The target was the pilus retraction motor protein PilT, from Pseudomonadota.

Target sequence: MRILLDSHLLVWISEESPRLPKIVERLLEDGEHRFFFSAASLWELAIKSALGKSDYHVDVMQLYSELLDNEYEELPLSSRHAFALAGLPPIHKDPFDRMLIAQSISEGMLLLTSDETIARYNGTIKLAR

Starting nanobody sequence (both chains numbered sequentially): QVQLVESGGGLVQSGDSLRLSCTASGRIFKLDVMGWYRQAPGKRRELVADITSLGYTNYADSVKGRFTISRDNTKDTVYLQMNSLKPEDTAVYYCNAIAFDDLAEYWGKGTQVTVSS

Predicted starting complex, target first:
């Protein structure tokens, strides 16, 4: 399967955080899946890093390099993703999360998320616990 | 427990058309993605086309404009219309289906497509 990871999961993977759900750890170890990160997640993390010292621990360029070195694949933004965004019901307001949902739906990827609000969208989303 | 059954393969001449179909049966709740892969002798299995339950399609560059994927969600069936076939399209074509809620991926046994020049 092709699996798109949300921004929180990317950070928790890079930090080896105990908050990383066990289901995500098992999927990462399976070897049968391709894991993707969105350019939208890197953009979101770059904004958070610029806004406050509490978020300063995320070095986005280092995260990007580590993801590629560990065979995670970048999913760039495209017009096709923007078109899918317009069709989303107004369940979630965060523009970065809405882009991830649109990308997962239009690409036929499983979106793994720790956010129960995102998981309320029908189709391609799985709540990681 | 889910079975995928392909049909419609065969031997045709260059420029001909074929229509593949694949029906899923068993304990099916929701198939989020259905599609077709192919494997020529000595080559890796490659995606040909897939389609989501919402109708979003994805095609390999080598088949864009010649192949059309569609699905009937009420019958759990996916179709591949293959037009303007070339000898390079010769392969075993495998049906594939993905159920995200179950974290499950299913494969058919494959159907041979042979395109003679």

All structures here were modeled, and every effect on binding is a computed estimate that no experiment has tested.

Round 1 made the binder mutations D50N, L54Q and E105D, and predicted binding was greatly reduced. The model could not place the variant reliably. In the starting design, D50 in CDR2 formed a salt bridge with target R2, whereas L54 and E105 only grazed target I105 and M1, respectively. Losing the charge at 50 was a possible cause, but the three changes could not be separated.

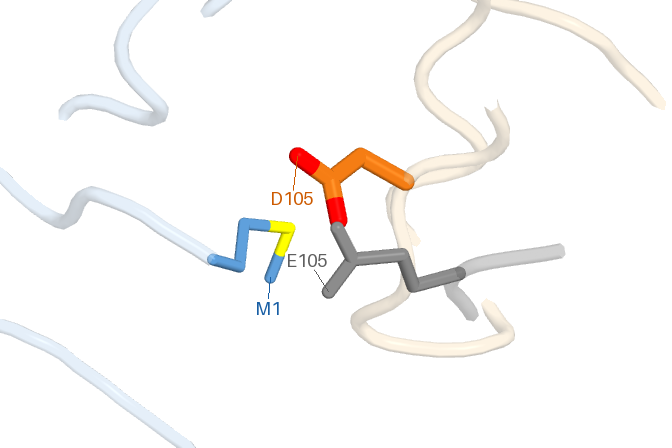
Binder mutation E105D beside target M1, with the old side chain gray, the new one orange and target residues blue. Dashes in these pictures mark polar contacts in a single prediction; the description keeps to bonds found in a majority of the models.

Round 2 combined T57R, F100I and L103F, which the calculation strongly disfavored. No dependable pose emerged. Binder F100 in CDR3 had lain against target M1, G108, M109, L110 and T124, a largely nonpolar patch that a branched isoleucine might cover less well than a flat ring. Binder L103 had contacted target M1 and K126, and T57 had made a backbone hydrogen bond to target R80, where a second arginine could bring repulsion.

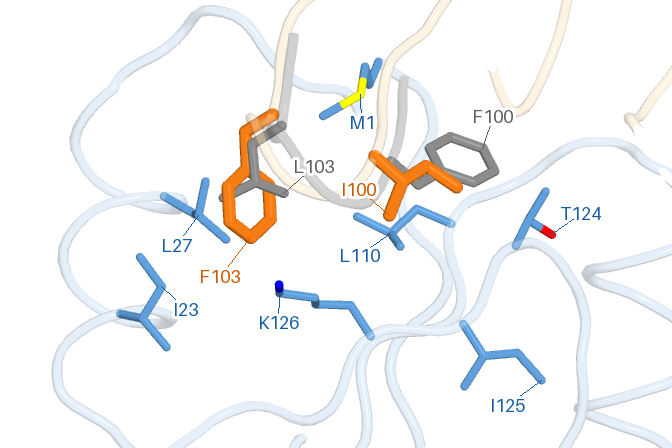
Binder mutations F100I and L103F near target M1, I23, L27, L110 and K126.

Round 3 introduced I98N, and the variant was predicted to bind more tightly. This CDR3 residue rested against target M1 both before and after, while binder E105 now settled against M1 too. The smaller, polar asparagine may have let its neighbors fit better around the target's first residue. This design became the running best.

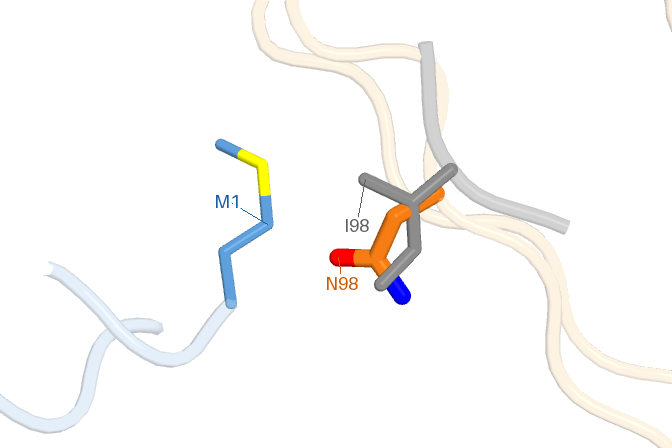
Binder mutation I98N next to target M1.

Round 4 tried Y56R, F100L and E105F, a large predicted loss. The complex could not be modeled with confidence. In the running best, binder Y56 lay on target A84, I105 and S106, F100 covered its nonpolar patch, and E105 hydrogen-bonded to the backbone of target M1. The mutations removed two contacting rings and that bonding side chain at once, so any of them could have mattered.

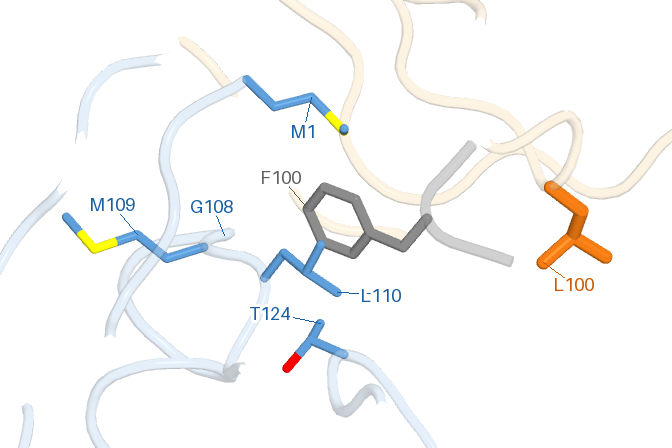
Binder mutation F100L, laid onto the earlier pose, with target M1, M109, L110 and T124.

In round 5, D50T, T52K and T57S were together predicted to be very harmful. The binder's placement became uncertain. Threonine at 50 could not preserve the salt bridge to target R2, and a long lysine may have crowded the spot where T52 had brushed target I105 and G108. Serine could in principle have kept the backbone bond from position 57 to target R80.

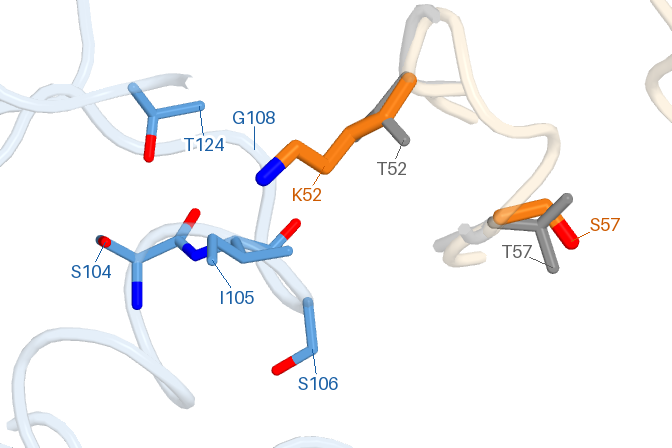
Binder mutations T52K and T57S, laid onto the earlier pose, near target I105, S106 and G108.

Round 6 tested D50Q alone, and predicted binding was essentially unchanged. Glutamine traded the salt bridge for hydrogen bonds to target R2 and the backbone of target E107, and binder N58 gained one to the backbone of target S106. A negative charge at 50 therefore seemed dispensable when other polar contacts took its place. The running best kept D50.

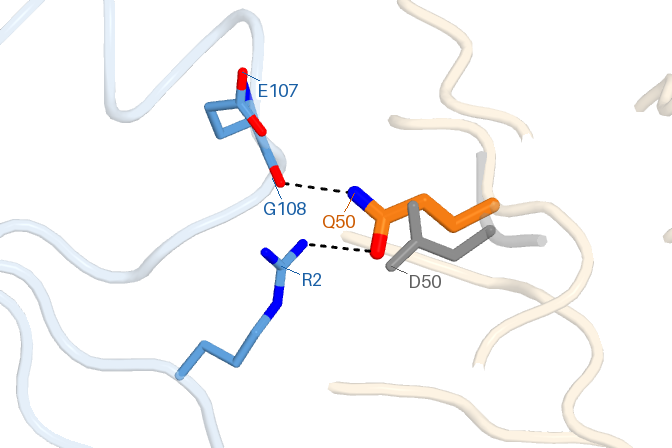
Binder mutation D50Q with target R2, E107 and G108.

Round 7 brought T57Y, D102E and L103Y, and predicted binding improved. Binder Y57 kept the backbone bond to target R80, and position 102 had no lasting contact with either side chain. Where L103 had touched target M1 and K126, Y103 lay against I23, L27, L110 and K126. A ring reaching this hydrophobic cluster was the likeliest explanation, although it was not tested alone. All three mutations entered the running best.

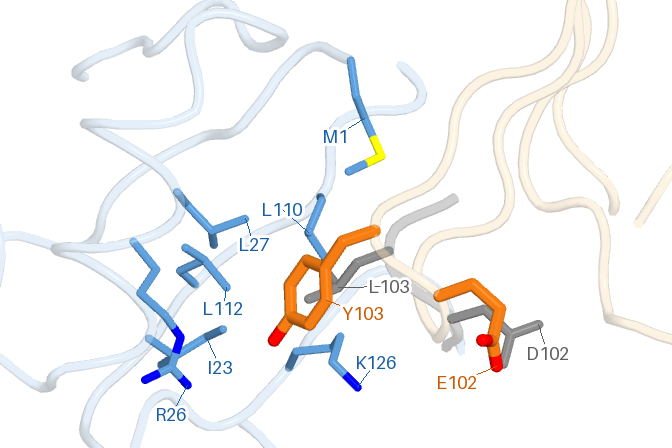
Binder mutations L103Y and D102E, with target M1, I23, L27, L110 and K126.

Round 8 combined D50Q, L54G and D101E, which were predicted to be harmless overall. Binder Q50 and N58 made the same hydrogen bonds as in round 6, and G54 gave up a faint contact with target I105. In CDR3, the longer E101 formed a salt bridge with target K126, which D101 had only skimmed. With no net gain, the set was not kept.

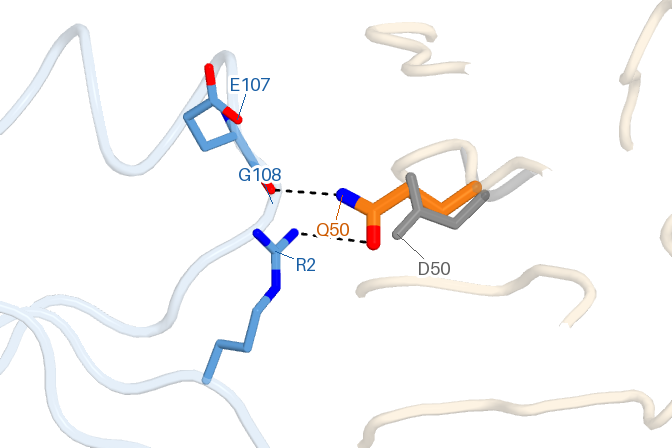
Binder mutation D50Q beside target R2, E107 and G108.

Round 9 made D101E by itself, leaving predicted binding about the same. The glutamate again formed the salt bridge with target K126 and added a backbone hydrogen bond to it. Such pairs can contribute little, because charged groups must give up favorable contacts with water to form them. The running best stayed as it was.

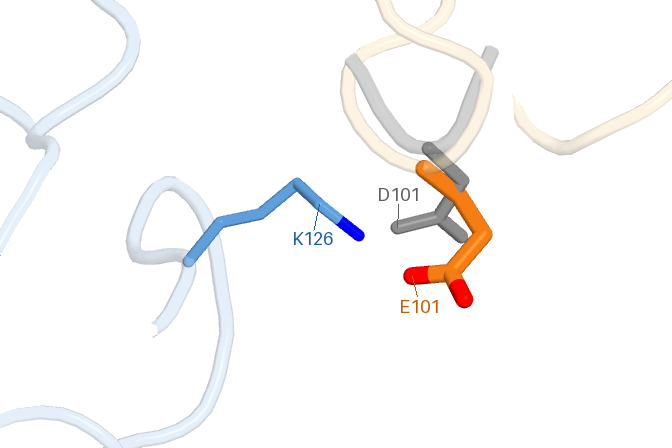
Binder mutation D101E next to target K126.

Round 10 introduced V33Q, F100G and D101T, and the variant was predicted to bind far more weakly. It had no reliable pose. Glycine removed the whole side chain at binder position 100, probably leaving the patch around target M109 and L110 uncovered. In CDR1, a longer, polar glutamine may also have fitted poorly where V33 had sat against target G108. Binder D101 had offered little contact to lose.

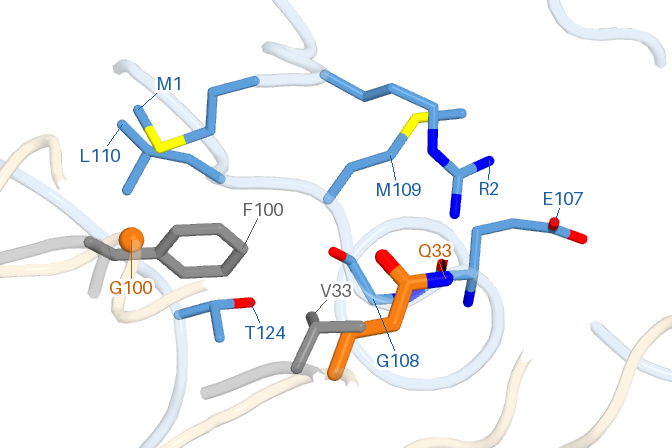
Binder mutations F100G and V33Q near target M1, G108, M109, L110 and T124.

The mutations of round 11, Y56R, Y57H and D101Y, were strongly disfavored by the calculation. No convincing complex was found. Binder Y57 had bonded to target R80 through its backbone, and D101 had only grazed target K126. As in round 4, a flexible, charged arginine replaced the ring lying on target A84, I105 and S106. That recurrence cast suspicion on Y56R without isolating it.

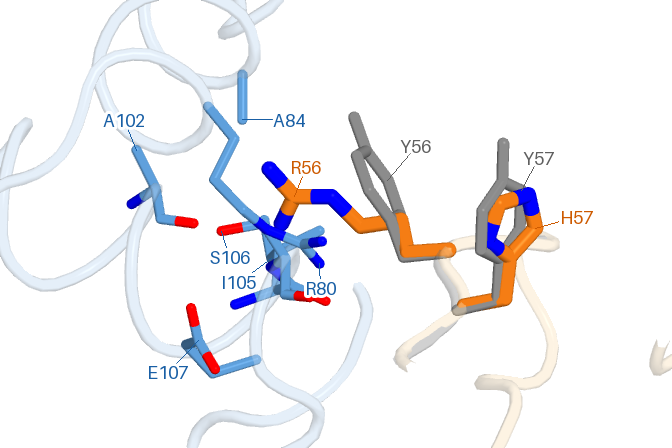
Binder mutations Y56R and Y57H, laid onto the earlier pose, with target R80, A84, I105 and S106.

Round 12 tried K30I, Y57L and Y103W, and predicted binding fell sharply. In CDR1, I30 lost the hydrogen bond that K30 had made to the backbone of target G123, while L57 retained the backbone bond to target R80. Binder W103 still touched target L27, L110 and K126, but exchanged I23 for L112. The lost bond and the bulkier ring were both plausible contributors.

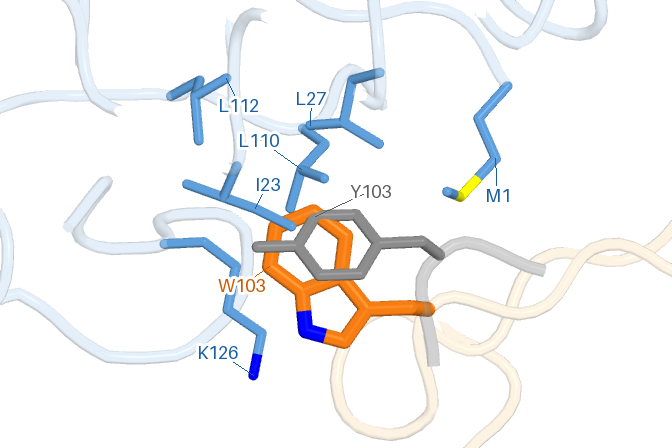
Binder mutation Y103W among target I23, L27, L110, L112 and K126.

Round 13 combined K30A, F100M and Y103D, for a large predicted loss. The binding pose was left unresolved. Alanine could not make lysine's side-chain bond to target G123, and methionine offered a flexible chain in place of the ring at 100. Aspartate at 103 presented a charge to target I23, L27 and L110, which would probably be costly to bury.

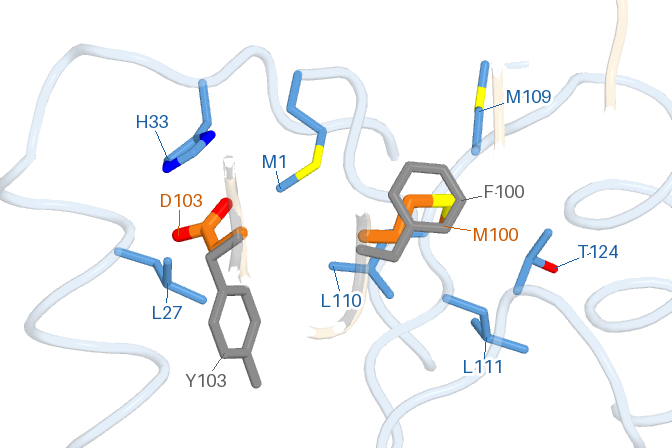
Binder mutations F100M and Y103D, laid onto the earlier pose, near target M1, L27, M109 and L110.

Round 14 tested Y103W alone, and it was predicted to be harmful. Again the tryptophan left target I23 and reached L112, suggesting that the larger ring sat less comfortably in this cluster. The loss was smaller than in round 12, so K30I, Y57L or their combination had probably added to that earlier drop. Tyrosine was retained.

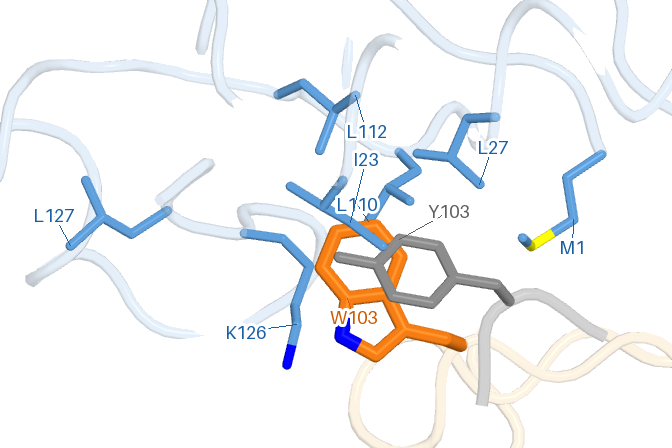
Binder mutation Y103W with target I23, L27, L110, L112 and K126.

In round 15, N58T, D101N and Y103I left predicted binding roughly unchanged. Binder T58 lost the hydrogen bond that N58 had made to target R80, while N101 gained a backbone bond to target K126. Binder I103 kept target L27, L110 and K126 but not I23. Unless the other changes compensated, neither an aromatic ring nor the I23 contact was essential, so tryptophan's drawback may have been its bulk. The set was not carried forward.

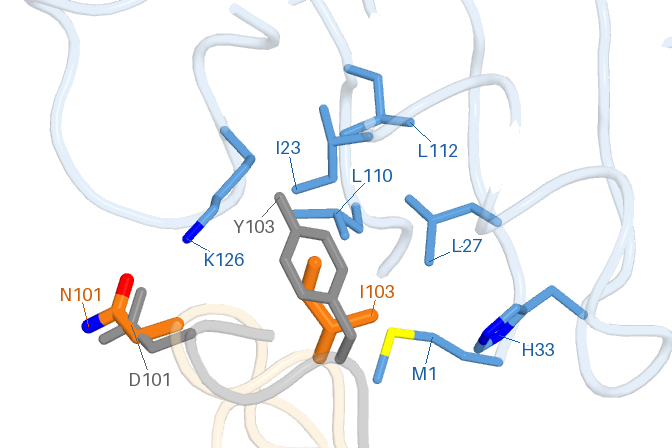
Binder mutations Y103I and D101N near target I23, L27, L110 and K126.

Round 16 made L54G, A99V and D101E, a predicted gain. Binder G54 lost its faint contact with target I105, V99 lightly touched target M1 where alanine had made no lasting contact, and E101 formed the salt bridge to target K126. Because D101E had been neutral alone and in round 8 with L54G and D50Q, A99V may have made the difference, perhaps by steadying CDR3. It was not isolated, however, and its slight contact explained little. This variant became the running best.

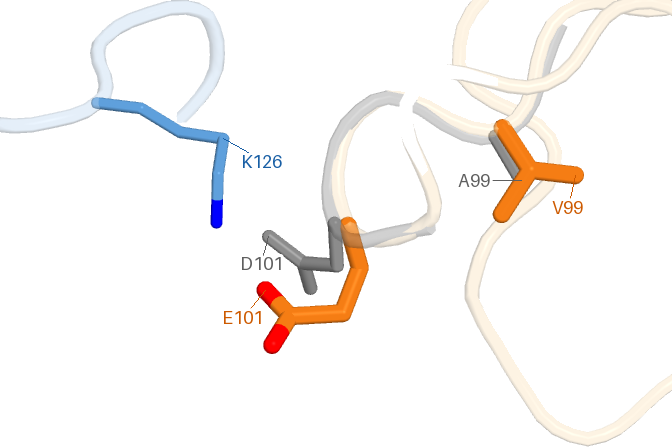
Binder mutations D101E and A99V with target K126.

With K30L, D50E and Y103R in round 17, the binder was predicted to bind much more weakly. The model gave no trustworthy placement. Binder K30 had by now only brushed target G123, and glutamate preserved the charge that paired with target R2, though at a longer reach. Arginine at 103 looked the most suspect, since it put a positive charge where tyrosine had met target M1, I23, L27, L110 and the likewise positive K126.

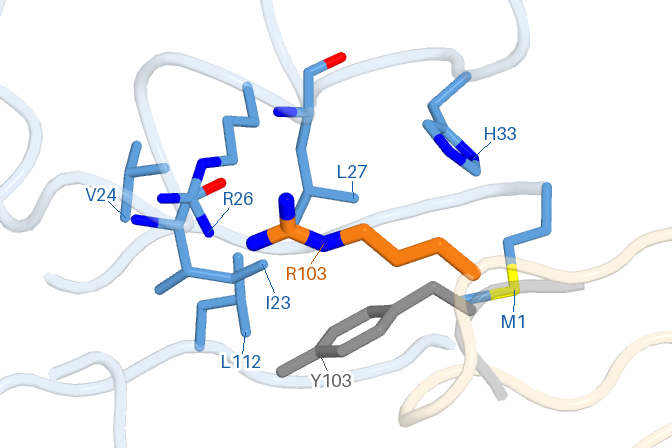
Binder mutation Y103R, laid onto the earlier pose, near target M1, I23, L27 and L112.

Round 18 introduced T52R, Y57A and F100H, and predicted binding was greatly reduced. The pose was again uncertain. Histidine offered a smaller, more polar ring to target M1, M109, L110 and T124, and arginine may have crowded target I105 and G108, which T52 had only skimmed. Alanine could still have supplied the backbone bond to target R80. Which change mattered most remained unknown.

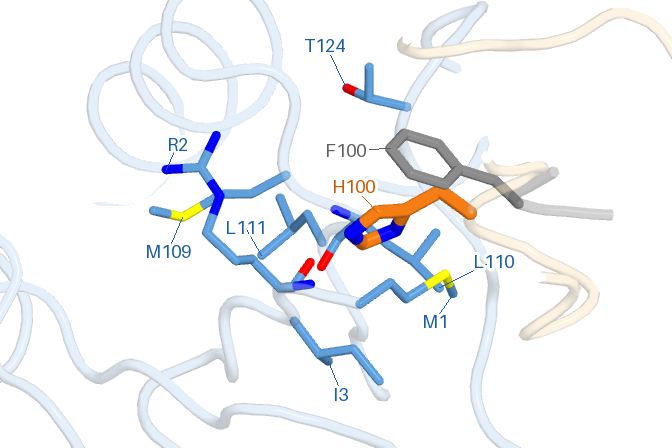
Binder mutation F100H, laid onto the earlier pose, with target M1, M109, L110 and T124.

The best design overall came from round 16 and carried L54G, T57Y, I98N, A99V, D101E, D102E and L103Y. It was predicted to bind far more tightly than the start, with moderate confidence in its modeled interface.

Final sequence: QVQLVESGGGLVQSGDSLRLSCTASGRIFKLDVMGWYRQAPGKRRELVADITSGGYYNYADSVKGRFTISRDNTKDTVYLQMNSLKPEDTAVYYCNANVFEEYAEYWGKGTQVTVSS

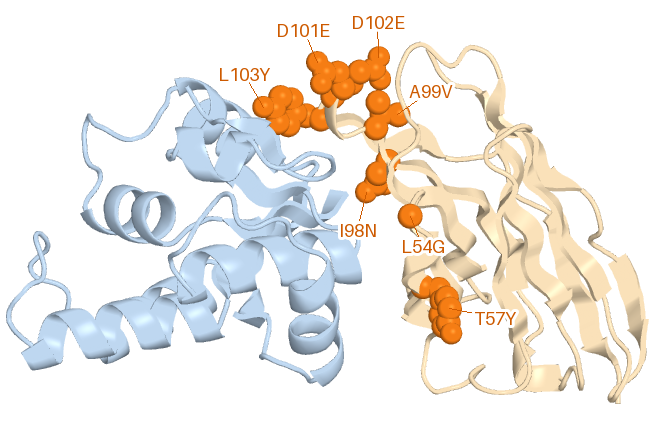
The final complex, with the target pale blue, the binder pale orange and side chains that differ from the start as orange spheres.

Against this target, the predictions favored nonpolar cover from CDR3: phenylalanine at binder position 100 over target M1, M109, L110 and T124, and tyrosine at 103 against target M1, I23, L27, L110 and K126. Isoleucine at 103 was tolerated in one combination. Around target M1, they preferred asparagine to isoleucine at binder position 98, with binder E105 bonding to the target backbone.

Elsewhere, the favored design kept binder V33 on target G108, the Y56 ring on target A84, I105 and S106, and a backbone bond from position 57 to target R80. Either aspartate or glutamine at binder position 50 suited target R2. Glutamate at 101 paired with target K126 but brought no predicted gain alone.

The calculation disfavored tryptophan at 103. It also disfavored every variant that replaced F100, put a charge at 103, or placed a long, basic side chain at 52 or 56, although those warnings rested on combined mutations and were less certain.